The target is a bacterial peroxiredoxin, and the binder is a nanobody (VHH).

Target sequence: MANKLFMMLQNTTPSNPHALGAPFFQAAAAATMDYEVEVVLTADAGLLMKKGVAENLRVKEGSPKSVYDFIKDAYDAGVVFKVCTPALELNNFTKDDLIEECSGVVGGAYVVEMVMDDDVKTLSY
Starting nanobody: EVQLVESGGGLVQPGGSLRLSCTASGMISKNYVMGWYRQAPGNQRELAATITSRGRTNYADSVKGRFTISRDKNTVYLQMNSLKPEDTAVYYCHLLEPLPSLSMDAYWGQGTQVTVSS

Predicted structure:
Amino acid sequence: MANKLFMMLQNTTPSNPHALGAPFFQAAAAATMDYEVEVVLTADAGLLMKKGVAENLRVKEGSPKSVYDFIKDAYDAGVVFKVCTPALELNNFTKDDLIEECSGVVGGAYVVEMVMDDDVKTLSY
Amino acid sequence: EVQLVESGGGLVQPGGSLRLSCTASGMISKNYVMGWYRQAPGNQRELAATITSRGRTNYADSVKGRFTISRDKNTVYLQMNSLKPEDTAVYYCHLLEPLPSLSMDAYWGQGTQVTVSS
């Protein structure tokens, strides 16, 4: 049985704030259920891992929690965050610009390796 | 409403041991993560150890091999051995649970001072 959840976020972007809550909640909830959880952010979703971005975003205006708070809750639950190389290149930032909760940068082949692994369940946003 | 009741801090000499406990009540989910974060003066809060409601543990590198987290029902224990002056901090019990509103809630204890000094 699969014990790992792999989430790919591509369309979960700053330009659509209403979409920024559920993926991080589902990742955090899965981690509380003892699943190993990894989230890879690519394309414009990668901006959520850049310093200064998520802390200034809210799912709904006036909410007491920022998107960074959702990310931090998931991180505190044990979720691992990584960013794809294209997200850095397309959005002109480097690994030095990543928030502490992001553990690193991966290439495009990494996603295929995870999706093709029989022990991994996948979810895409 | 979740409540966290902490106990067990104190003053100990280097190389000594302490055991912290934290009892949780009022959770609405059967799935949660409990643990201990610590904060030394002038520093940010940092994770020390966590345990899920099903028993999966996680440790900061700085405490691996010296600290052991365990649980018995809704009480979580942190056994701290081979204590160093660098372990001096306020230790906060932490609980994170999913809510029906599809949001996570975090709860913090009052904090327990641990001082490792000659």
């Amino acid at each position: 049985m699969a014990n790992k959840l792999f989430m790919m976020l591509q369309n979960t972007t700053p330009s659509n704030p209403h979409a920024l809550g559920a993926p991080f909640f589902q990742a955090a909830a899965a981690a509380t259920m003892d699943y190993e959880v990894e989230v890879v952010l690519t394309a414009d979703a990668g901006l959520l891992m850049k310093k200064g971005v998520a802390e200034n975003l809210r799912v709904k205006e006036g909410s007491p929690k920022s998107v960074y708070d959702f990310i931090k809750d998931a991180y505190d639950a044990g979720v691992v965050f990584k960013v794809c190389t294209p997200a850095l290149e397309l959005n002109n930032f480097t690994k030095d610009d990543l928030i502490e909760e992001c553990s690193g940068v991966v290439g495009g082949a990494y996603v295929v390796e995870m999706v093709m692994d029989d022990d991994v369940k996948t979810l895409s946003y | 409403e979740v409540q966290l009741v902490e106990s067990g801090g104190g003053l100990v000499q280097p190389g000594g041991s302490l055991r912290l406990s934290c009892t949780a009540s009022g959770m609405i989910s059967k799935n949660y993560v409990m643990g201990w974060y610590r904060q030394a003066p002038g520093n940010q809060r940092e994770l020390a150890a966590t345990i899920t409601s099903r028993g999966r543990t996680n440790y900061a590198d700085s405490v691996k091999g010296r600290f052991t987290i365990s649980r018995d029902k809704n009480t979580v224990y942190l056994q701290m051995n081979s204590l160093k002056p660098e372990d001096t901090a306020v230790y906060y019990c932490h609980l994170l649970e999913p809510l029906p509103s599809l949001s996570m809630d975090a709860y913090w204890g009052q904090g327990t001072q641990v001082t490792v000094s000659s």

All the structures here are computed models, and whether a change helped or hurt binding was likewise predicted by computation, with no measurement behind it.

It is p.Tyr32Asn/p.Met104Phe that was evaluated first (residues counted straight along the chain), and the resulting binder was predicted to be looser than the reference, the starting nanobody. Tyr32, in CDR1, had only grazed the target's Thr32. Met104, in CDR3, had sat against the target's Phe25, Ala28 and Asp73, with its backbone hydrogen-bonded to Lys65. The model could not place either new side chain reliably, so the contacts don't say which substitution did the damage. The reference was unchanged.

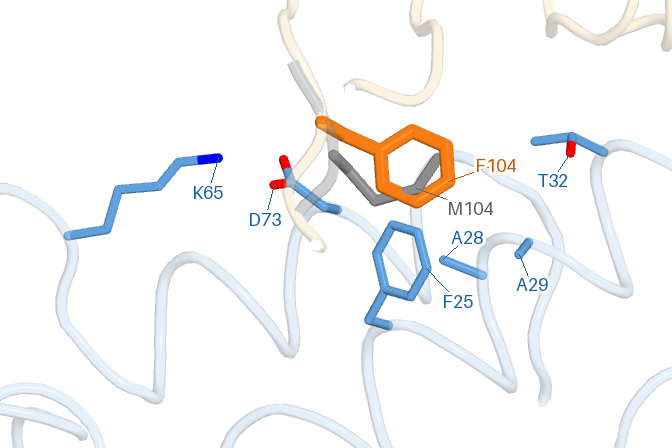
Close-up of p.Met104Phe near Phe25, Ala28, Lys65 and Asp73 of the target, with the old side chain gray, the new one orange and the target's residues blue. The close-ups each come from a single predicted structure, whose polar contacts are dashed; some don't hold up in repeat predictions, and the text doesn't count them.

Next I tried p.Leu102Asp; binding to the target rose, per model. Position 102 is in CDR3, and both the old leucine and the new aspartate rested on the target's Phe25. The visible gain was elsewhere: the binder's Arg54, in CDR2, now touched the target's Met33 and hydrogen-bonded to its backbone. An aspartate on a phenylalanine isn't an obvious improvement, so the contacts at 102 itself don't explain the result. This mutant became the reference.

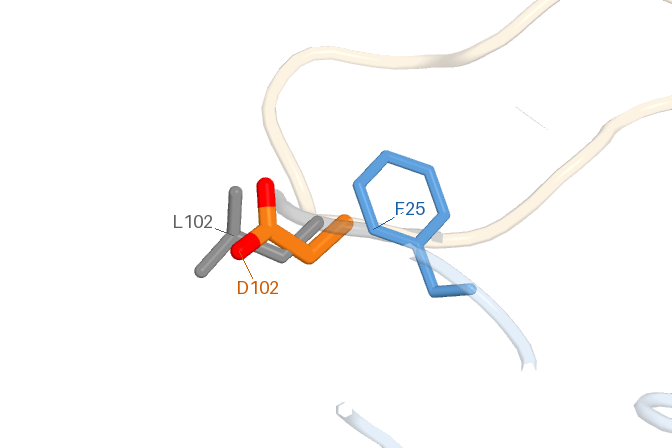
Close-up of p.Leu102Asp beside the target's Phe25.

In the p.Gly55Pro/p.Arg56Lys mutant, recognition of the target was predicted to be poorer. Both residues are in CDR2. Gly55 had no steady contact, and neither did the proline. Arg56 had lain against the target's Asp34 with a backbone hydrogen bond to it, while Lys56 only brushed Asp34, Tyr35 and Glu36. Lysine keeps the positive charge, so charge alone was evidently not enough to hold that contact. Proline's stiffness may have shifted the loop too, and the pair can't be separated. The reference stayed put.

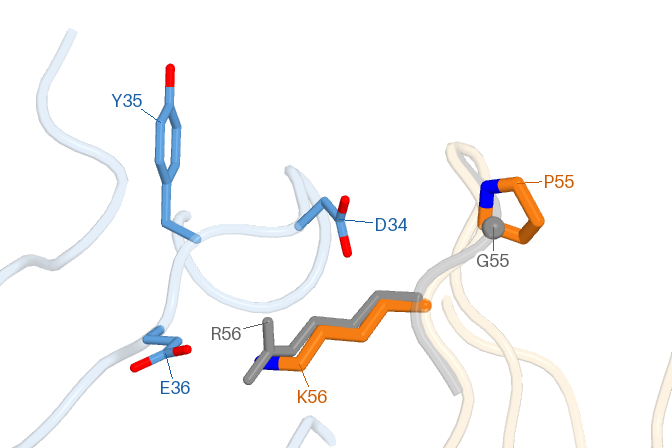
Close-up of p.Gly55Pro/p.Arg56Lys near Asp34, Tyr35 and Glu36 of the target.

It is p.Asn31Tyr/p.Asp102Gly that was evaluated next, and the binder was predicted to be about as tight as the reference. In CDR1, Tyr31 covered the same target residues as Asn31 had, Thr32 and Met33. In CDR3, Gly102 has no side chain to lay on Phe25 and made only slight contact with Phe25 and Phe70, and Arg54 let go of Met33. Those losses cost little overall, which suggests that none of them was critical, though a small benefit from the tyrosine could be hiding a small cost. With no gain, the reference was kept.

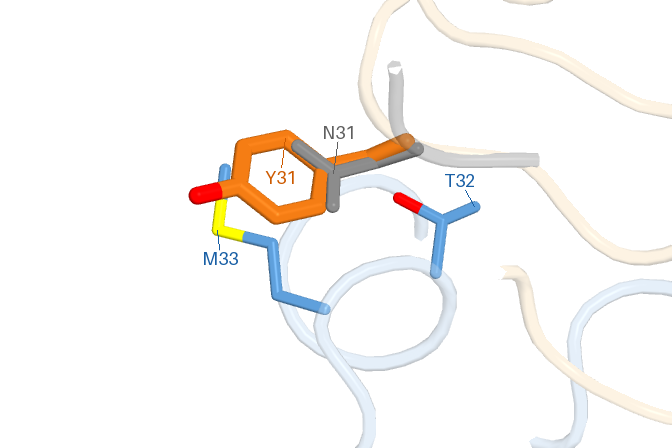
Close-up of p.Asn31Tyr near the target's Thr32 and Met33.

I then tried p.Gly55Arg/p.Leu96Asn; binding dropped sharply, per model. Gly55 had been making no steady contact. Leu96, in CDR3, had been packed against the target's Asp73, Asp76 and Ala77. Neither replacement could be placed with confidence. A likely factor is the swap of a greasy leucine for a polar asparagine in a packed spot, but Arg55 came along with it and may share the blame. The reference did not change.

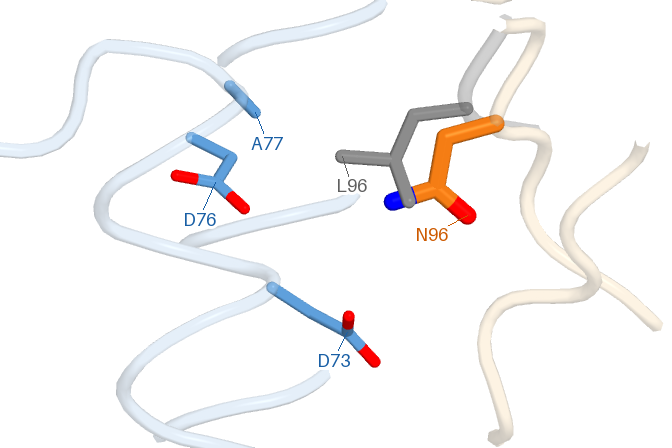
Close-up of p.Leu96Asn near Asp73, Asp76 and Ala77 of the target.

In the p.Tyr32Asn/p.Asn58Arg mutant, recognition of the target was predicted to be better. Asn32 touched Thr32 as lightly as the tyrosine had. The clear change was in CDR2: Asn58 had reached nothing steadily, whereas the side chain of Arg58 hydrogen-bonded to the backbone of the target's Tyr75 and Asp76. Arginine's length and its positive charge near an acidic residue probably suit this edge, although the pair was only tested together. Arg54 again lost Met33, without spoiling the result. This became the new reference.

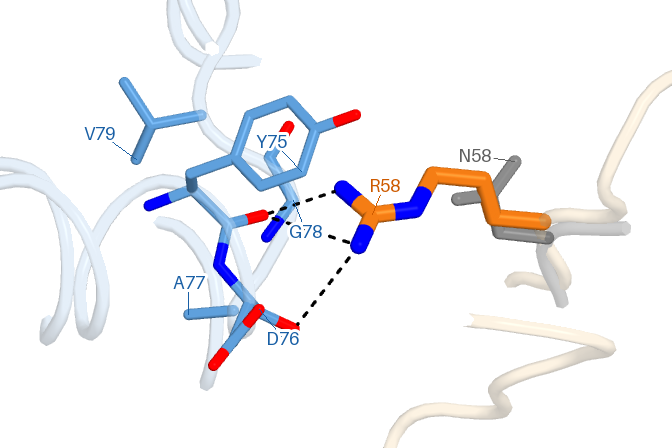
Close-up of p.Asn58Arg near Tyr75, Asp76, Ala77, Gly78 and Val79 of the target.

It is p.Met104Ile/p.Asp105Gly that was evaluated next, both in CDR3, and the binder was predicted to be looser than the reference. Ile104 kept everything Met104 had: Phe25, Ala28, Asp73 and the backbone hydrogen bond to Lys65. Position 105 had no steady contact before or after. What disappeared was a hydrogen bond from the neighbouring Ser103 to Lys65. That loss may have contributed, but this mutant alone can't show which substitution was responsible. The reference stayed.

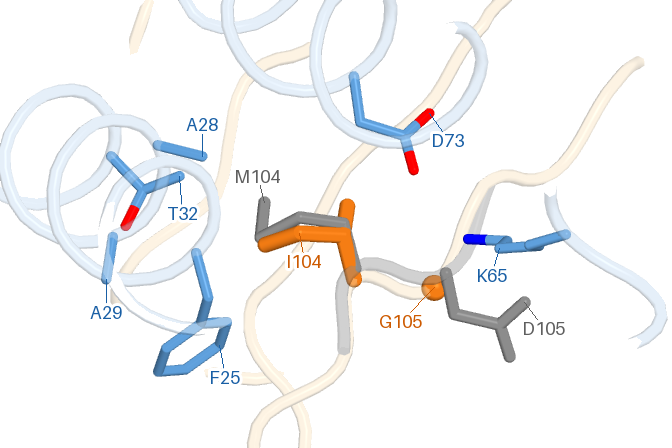
Close-up of p.Met104Ile/p.Asp105Gly near Phe25, Ala28, Lys65 and Asp73 of the target.

I tried p.Pro98Leu/p.Met104Ile; binding rose, per model. Pro98, in CDR3, had rested on the target's Phe25 and Thr32, and Leu98 moved onto Phe25, Ala29 and Met33, a greasier set of neighbours that a leucine should like. Ile104 again reproduced the methionine's contacts, and the Ser103 bond to Lys65 was lost here too. So neither isoleucine nor that lost bond rules out a good result, which shifts some suspicion onto p.Asp105Gly in the previous mutant. This double mutant became the reference.

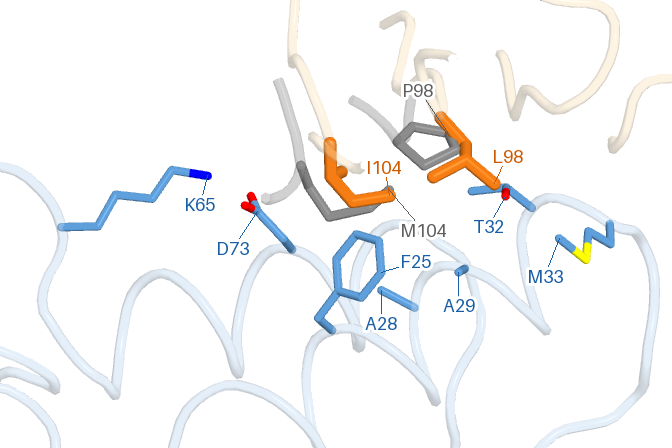
Close-up of p.Pro98Leu/p.Met104Ile near Phe25, Ala28, Ala29, Met33 and Asp73 of the target.

In the p.Leu96Val/p.Ala106Ser mutant, recognition of the target was predicted to be better. Val96 kept the leucine's contacts with Asp76 and Ala77, so a smaller greasy side chain still serves there. Ser106, also in CDR3, gained a faint touch on Asp73 where the alanine had nothing steady. Meanwhile the side chain of Arg56 moved its hydrogen bond from the backbone of Asp34 to that of Tyr35 and gave up a salt bridge with Glu36. These shifts don't clearly account for the gain. The reference moved to this mutant.

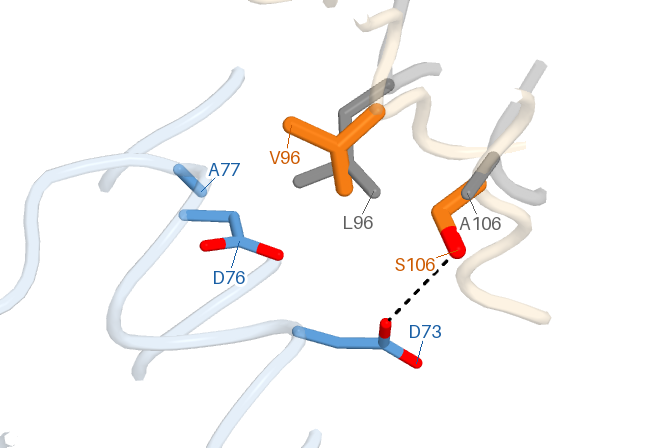
Close-up of p.Leu96Val/p.Ala106Ser near Asp73, Asp76 and Ala77 of the target.

It is p.Thr52Val/p.Ile104Val that was evaluated next, and the binder was predicted to be far looser than the reference. Thr52, in CDR2, had hydrogen-bonded to the target's Asp34, and valine, which cannot do that, merely leaned on it. Val104 held Phe25, Ala28 and the backbone bond to Lys65 but no longer reached Asp73. Val33 picked up Thr32, which was no compensation. The lost polar contact with Asp34 is a plausible cause, with the shorter side chain at 104 as another. The reference was retained.

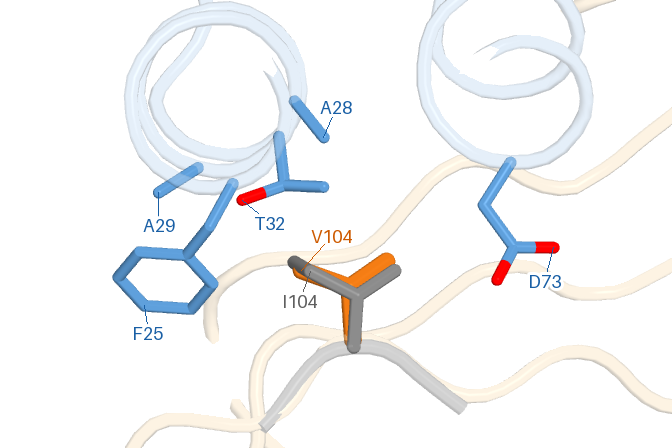
Close-up of p.Ile104Val near Phe25, Ala28, Ala29, Thr32 and Asp73 of the target.

I tried p.Ile104Asp/p.Ser106Lys; binding dropped heavily, per model. Ile104 had its greasy contacts with Phe25 and Ala28, and Ser106 only skimmed Asp73. Neither new side chain settled into a trustworthy position. A charged aspartate is a poor match for Phe25 and Ala28, and it would also sit near the acidic Asp73, so it is the likelier culprit, though Lys106 was never tested by itself. The reference held.

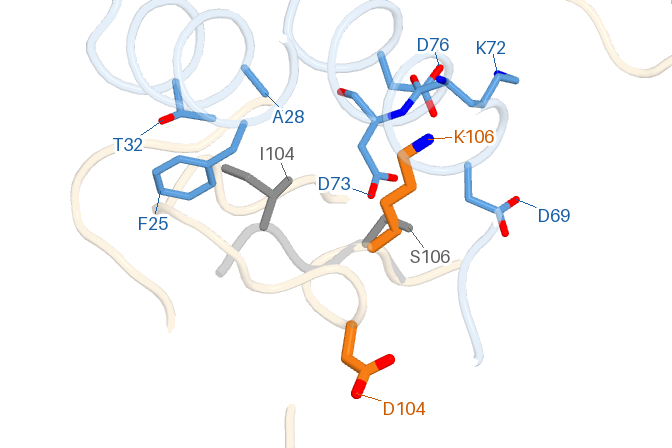
Close-up of p.Ile104Asp/p.Ser106Lys, laid onto the earlier design's pose, near Phe25, Ala28, Asp73 and Asp76 of the target.

In the p.Arg56Trp/p.His94Arg mutant, recognition of the target was predicted to be much poorer. Arg56 had made a salt bridge with Asp34 and a side-chain hydrogen bond to the backbone of Tyr35, and Trp56 only lay against Asp34. In CDR3, Arg94 kept His94's contact with Asp76 and added salt bridges to Asp73 and Asp76, and Arg54 gained one with Asp34. Even so the total fell, which suggests that the loss of charge at 56 was costly, although a penalty from Arg94 can't be excluded. The reference was not replaced.

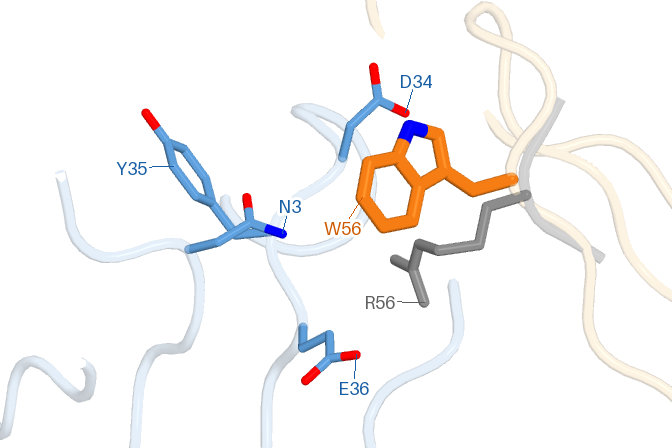
Close-up of p.Arg56Trp near Asp34, Tyr35 and Glu36 of the target.

It is p.Val33Ala, alone, that was evaluated next, and the binder was predicted to be far looser than the reference. This CDR1 residue touched the target's Ala77 both before and after. Arg58 even gained hydrogen bonds to the backbone of Gly78 and Val79, while Thr52 stopped packing on Asp34. Alanine is smaller and fills less space, which may matter here, but the contacts don't explain so large a drop. The reference remained.

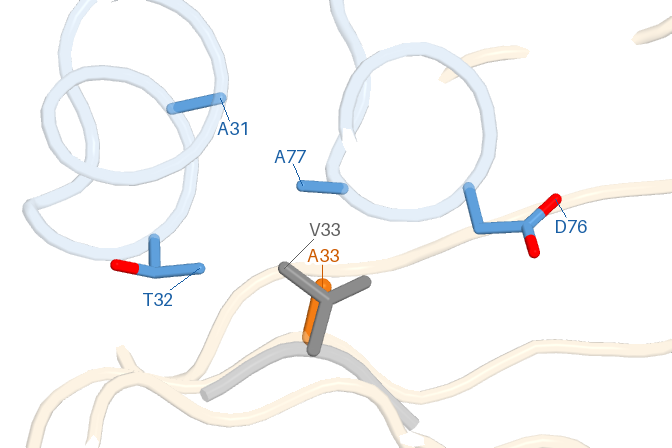
Close-up of p.Val33Ala near Ala31, Thr32, Asp76 and Ala77 of the target.

I tried p.Ile104Tyr; binding dropped heavily, per model. The isoleucine's contacts with Phe25, Ala28 and Asp73 could not be confirmed for the tyrosine, which the model failed to place confidently. Being a single substitution, it points to position 104 itself; a large ring with a polar hydroxyl probably fits badly where a compact aliphatic chain had been. The reference stood.

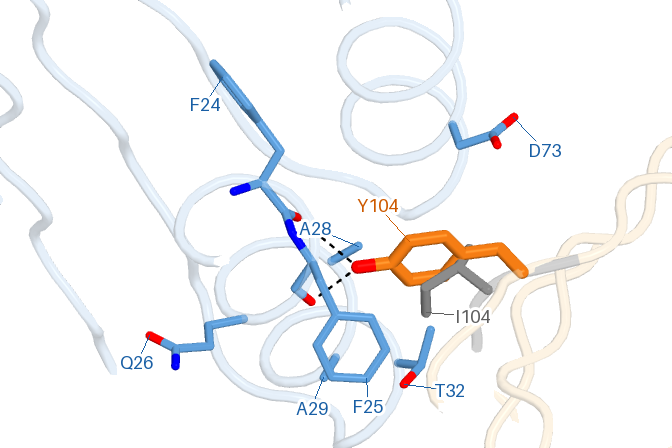
Close-up of p.Ile104Tyr near Phe25, Ala28, Ala29 and Asp73 of the target.

In the p.Ile104Phe mutant, recognition of the target was predicted to be much poorer. Here the model did place the side chain, and Phe104 kept all of the isoleucine's contacts, backbone bond to Lys65 included, and added Ala29. Arg56 merely switched its hydrogen bond back from the backbone of Tyr35 to that of Asp34. The contact list therefore doesn't explain the fall; the ring's bulk is a reasonable guess. The reference was unchanged.

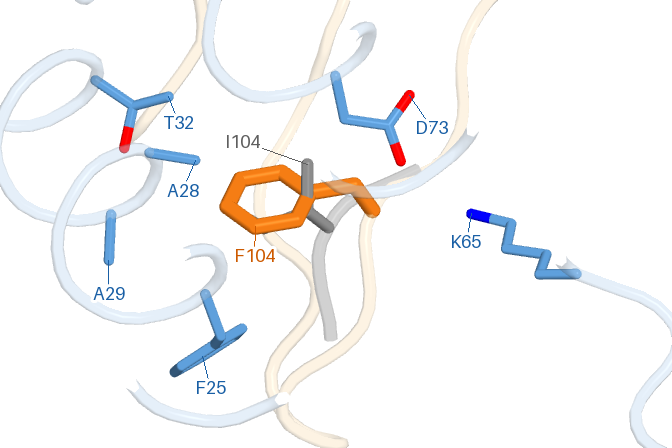
Close-up of p.Ile104Phe near Phe25, Ala28, Ala29, Lys65 and Asp73 of the target.

That leaves the p.Leu96Val/p.Ala106Ser mutant as the overall best, predicted to bind far better than the starting nanobody. It carries p.Tyr32Asn, p.Asn58Arg, p.Leu96Val, p.Pro98Leu, p.Leu102Asp, p.Met104Ile and p.Ala106Ser.

Final nanobody: EVQLVESGGGLVQPGGSLRLSCTASGMISKNNVMGWYRQAPGNQRELAATITSRGRTRYADSVKGRFTISRDKNTVYLQMNSLKPEDTAVYYCHLVELLPSDSIDSYWGQGTQVTVSS

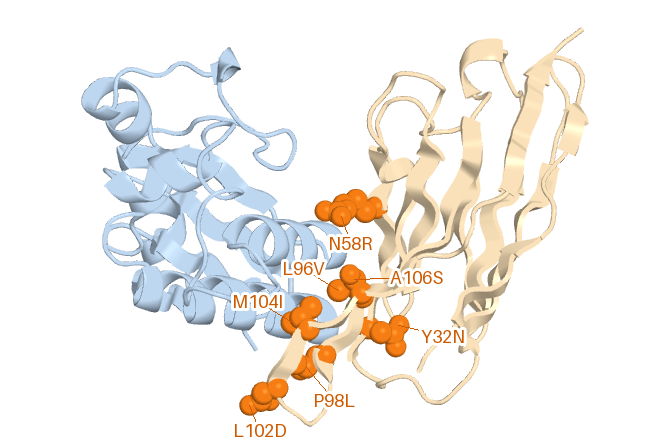
The whole final complex, with the target pale blue, the binder pale orange and the side chains that differ from the start shown as orange spheres.

So what does this target want? The predictions favor a greasy CDR3 against Phe25, Ala28 and Ala77, framed by CDR2 side chains that answer the acidic and polar edge around Asp34 and Tyr75. At 104, use a mid-sized aliphatic: methionine and isoleucine both served, while phenylalanine and tyrosine alone were predicted to be much worse, and valine and aspartate each did badly in a pair. At 96, stay with leucine or valine and be wary of asparagine. Leucine at 98 looks good, though it was only tested alongside isoleucine at 104. Keep valine at 33, since trimming it to alanine was costly by itself.

In CDR2, arginine is the safest choice at 56, as both lysine and tryptophan came with losses, and threonine at 52 is worth keeping for its bond to Asp34. Arginine at 58 seems useful for reaching the backbone near Tyr75. Glycine at 55 is best left alone, since proline and arginine both appeared in weaker pairs. Aspartate at 102 was favored over leucine, but glycine came out about level in a pair, so that position looks forgiving. Finally, don't rank designs by contacts alone: at 33 and 104, substitutions that kept their contacts were still predicted to fail badly.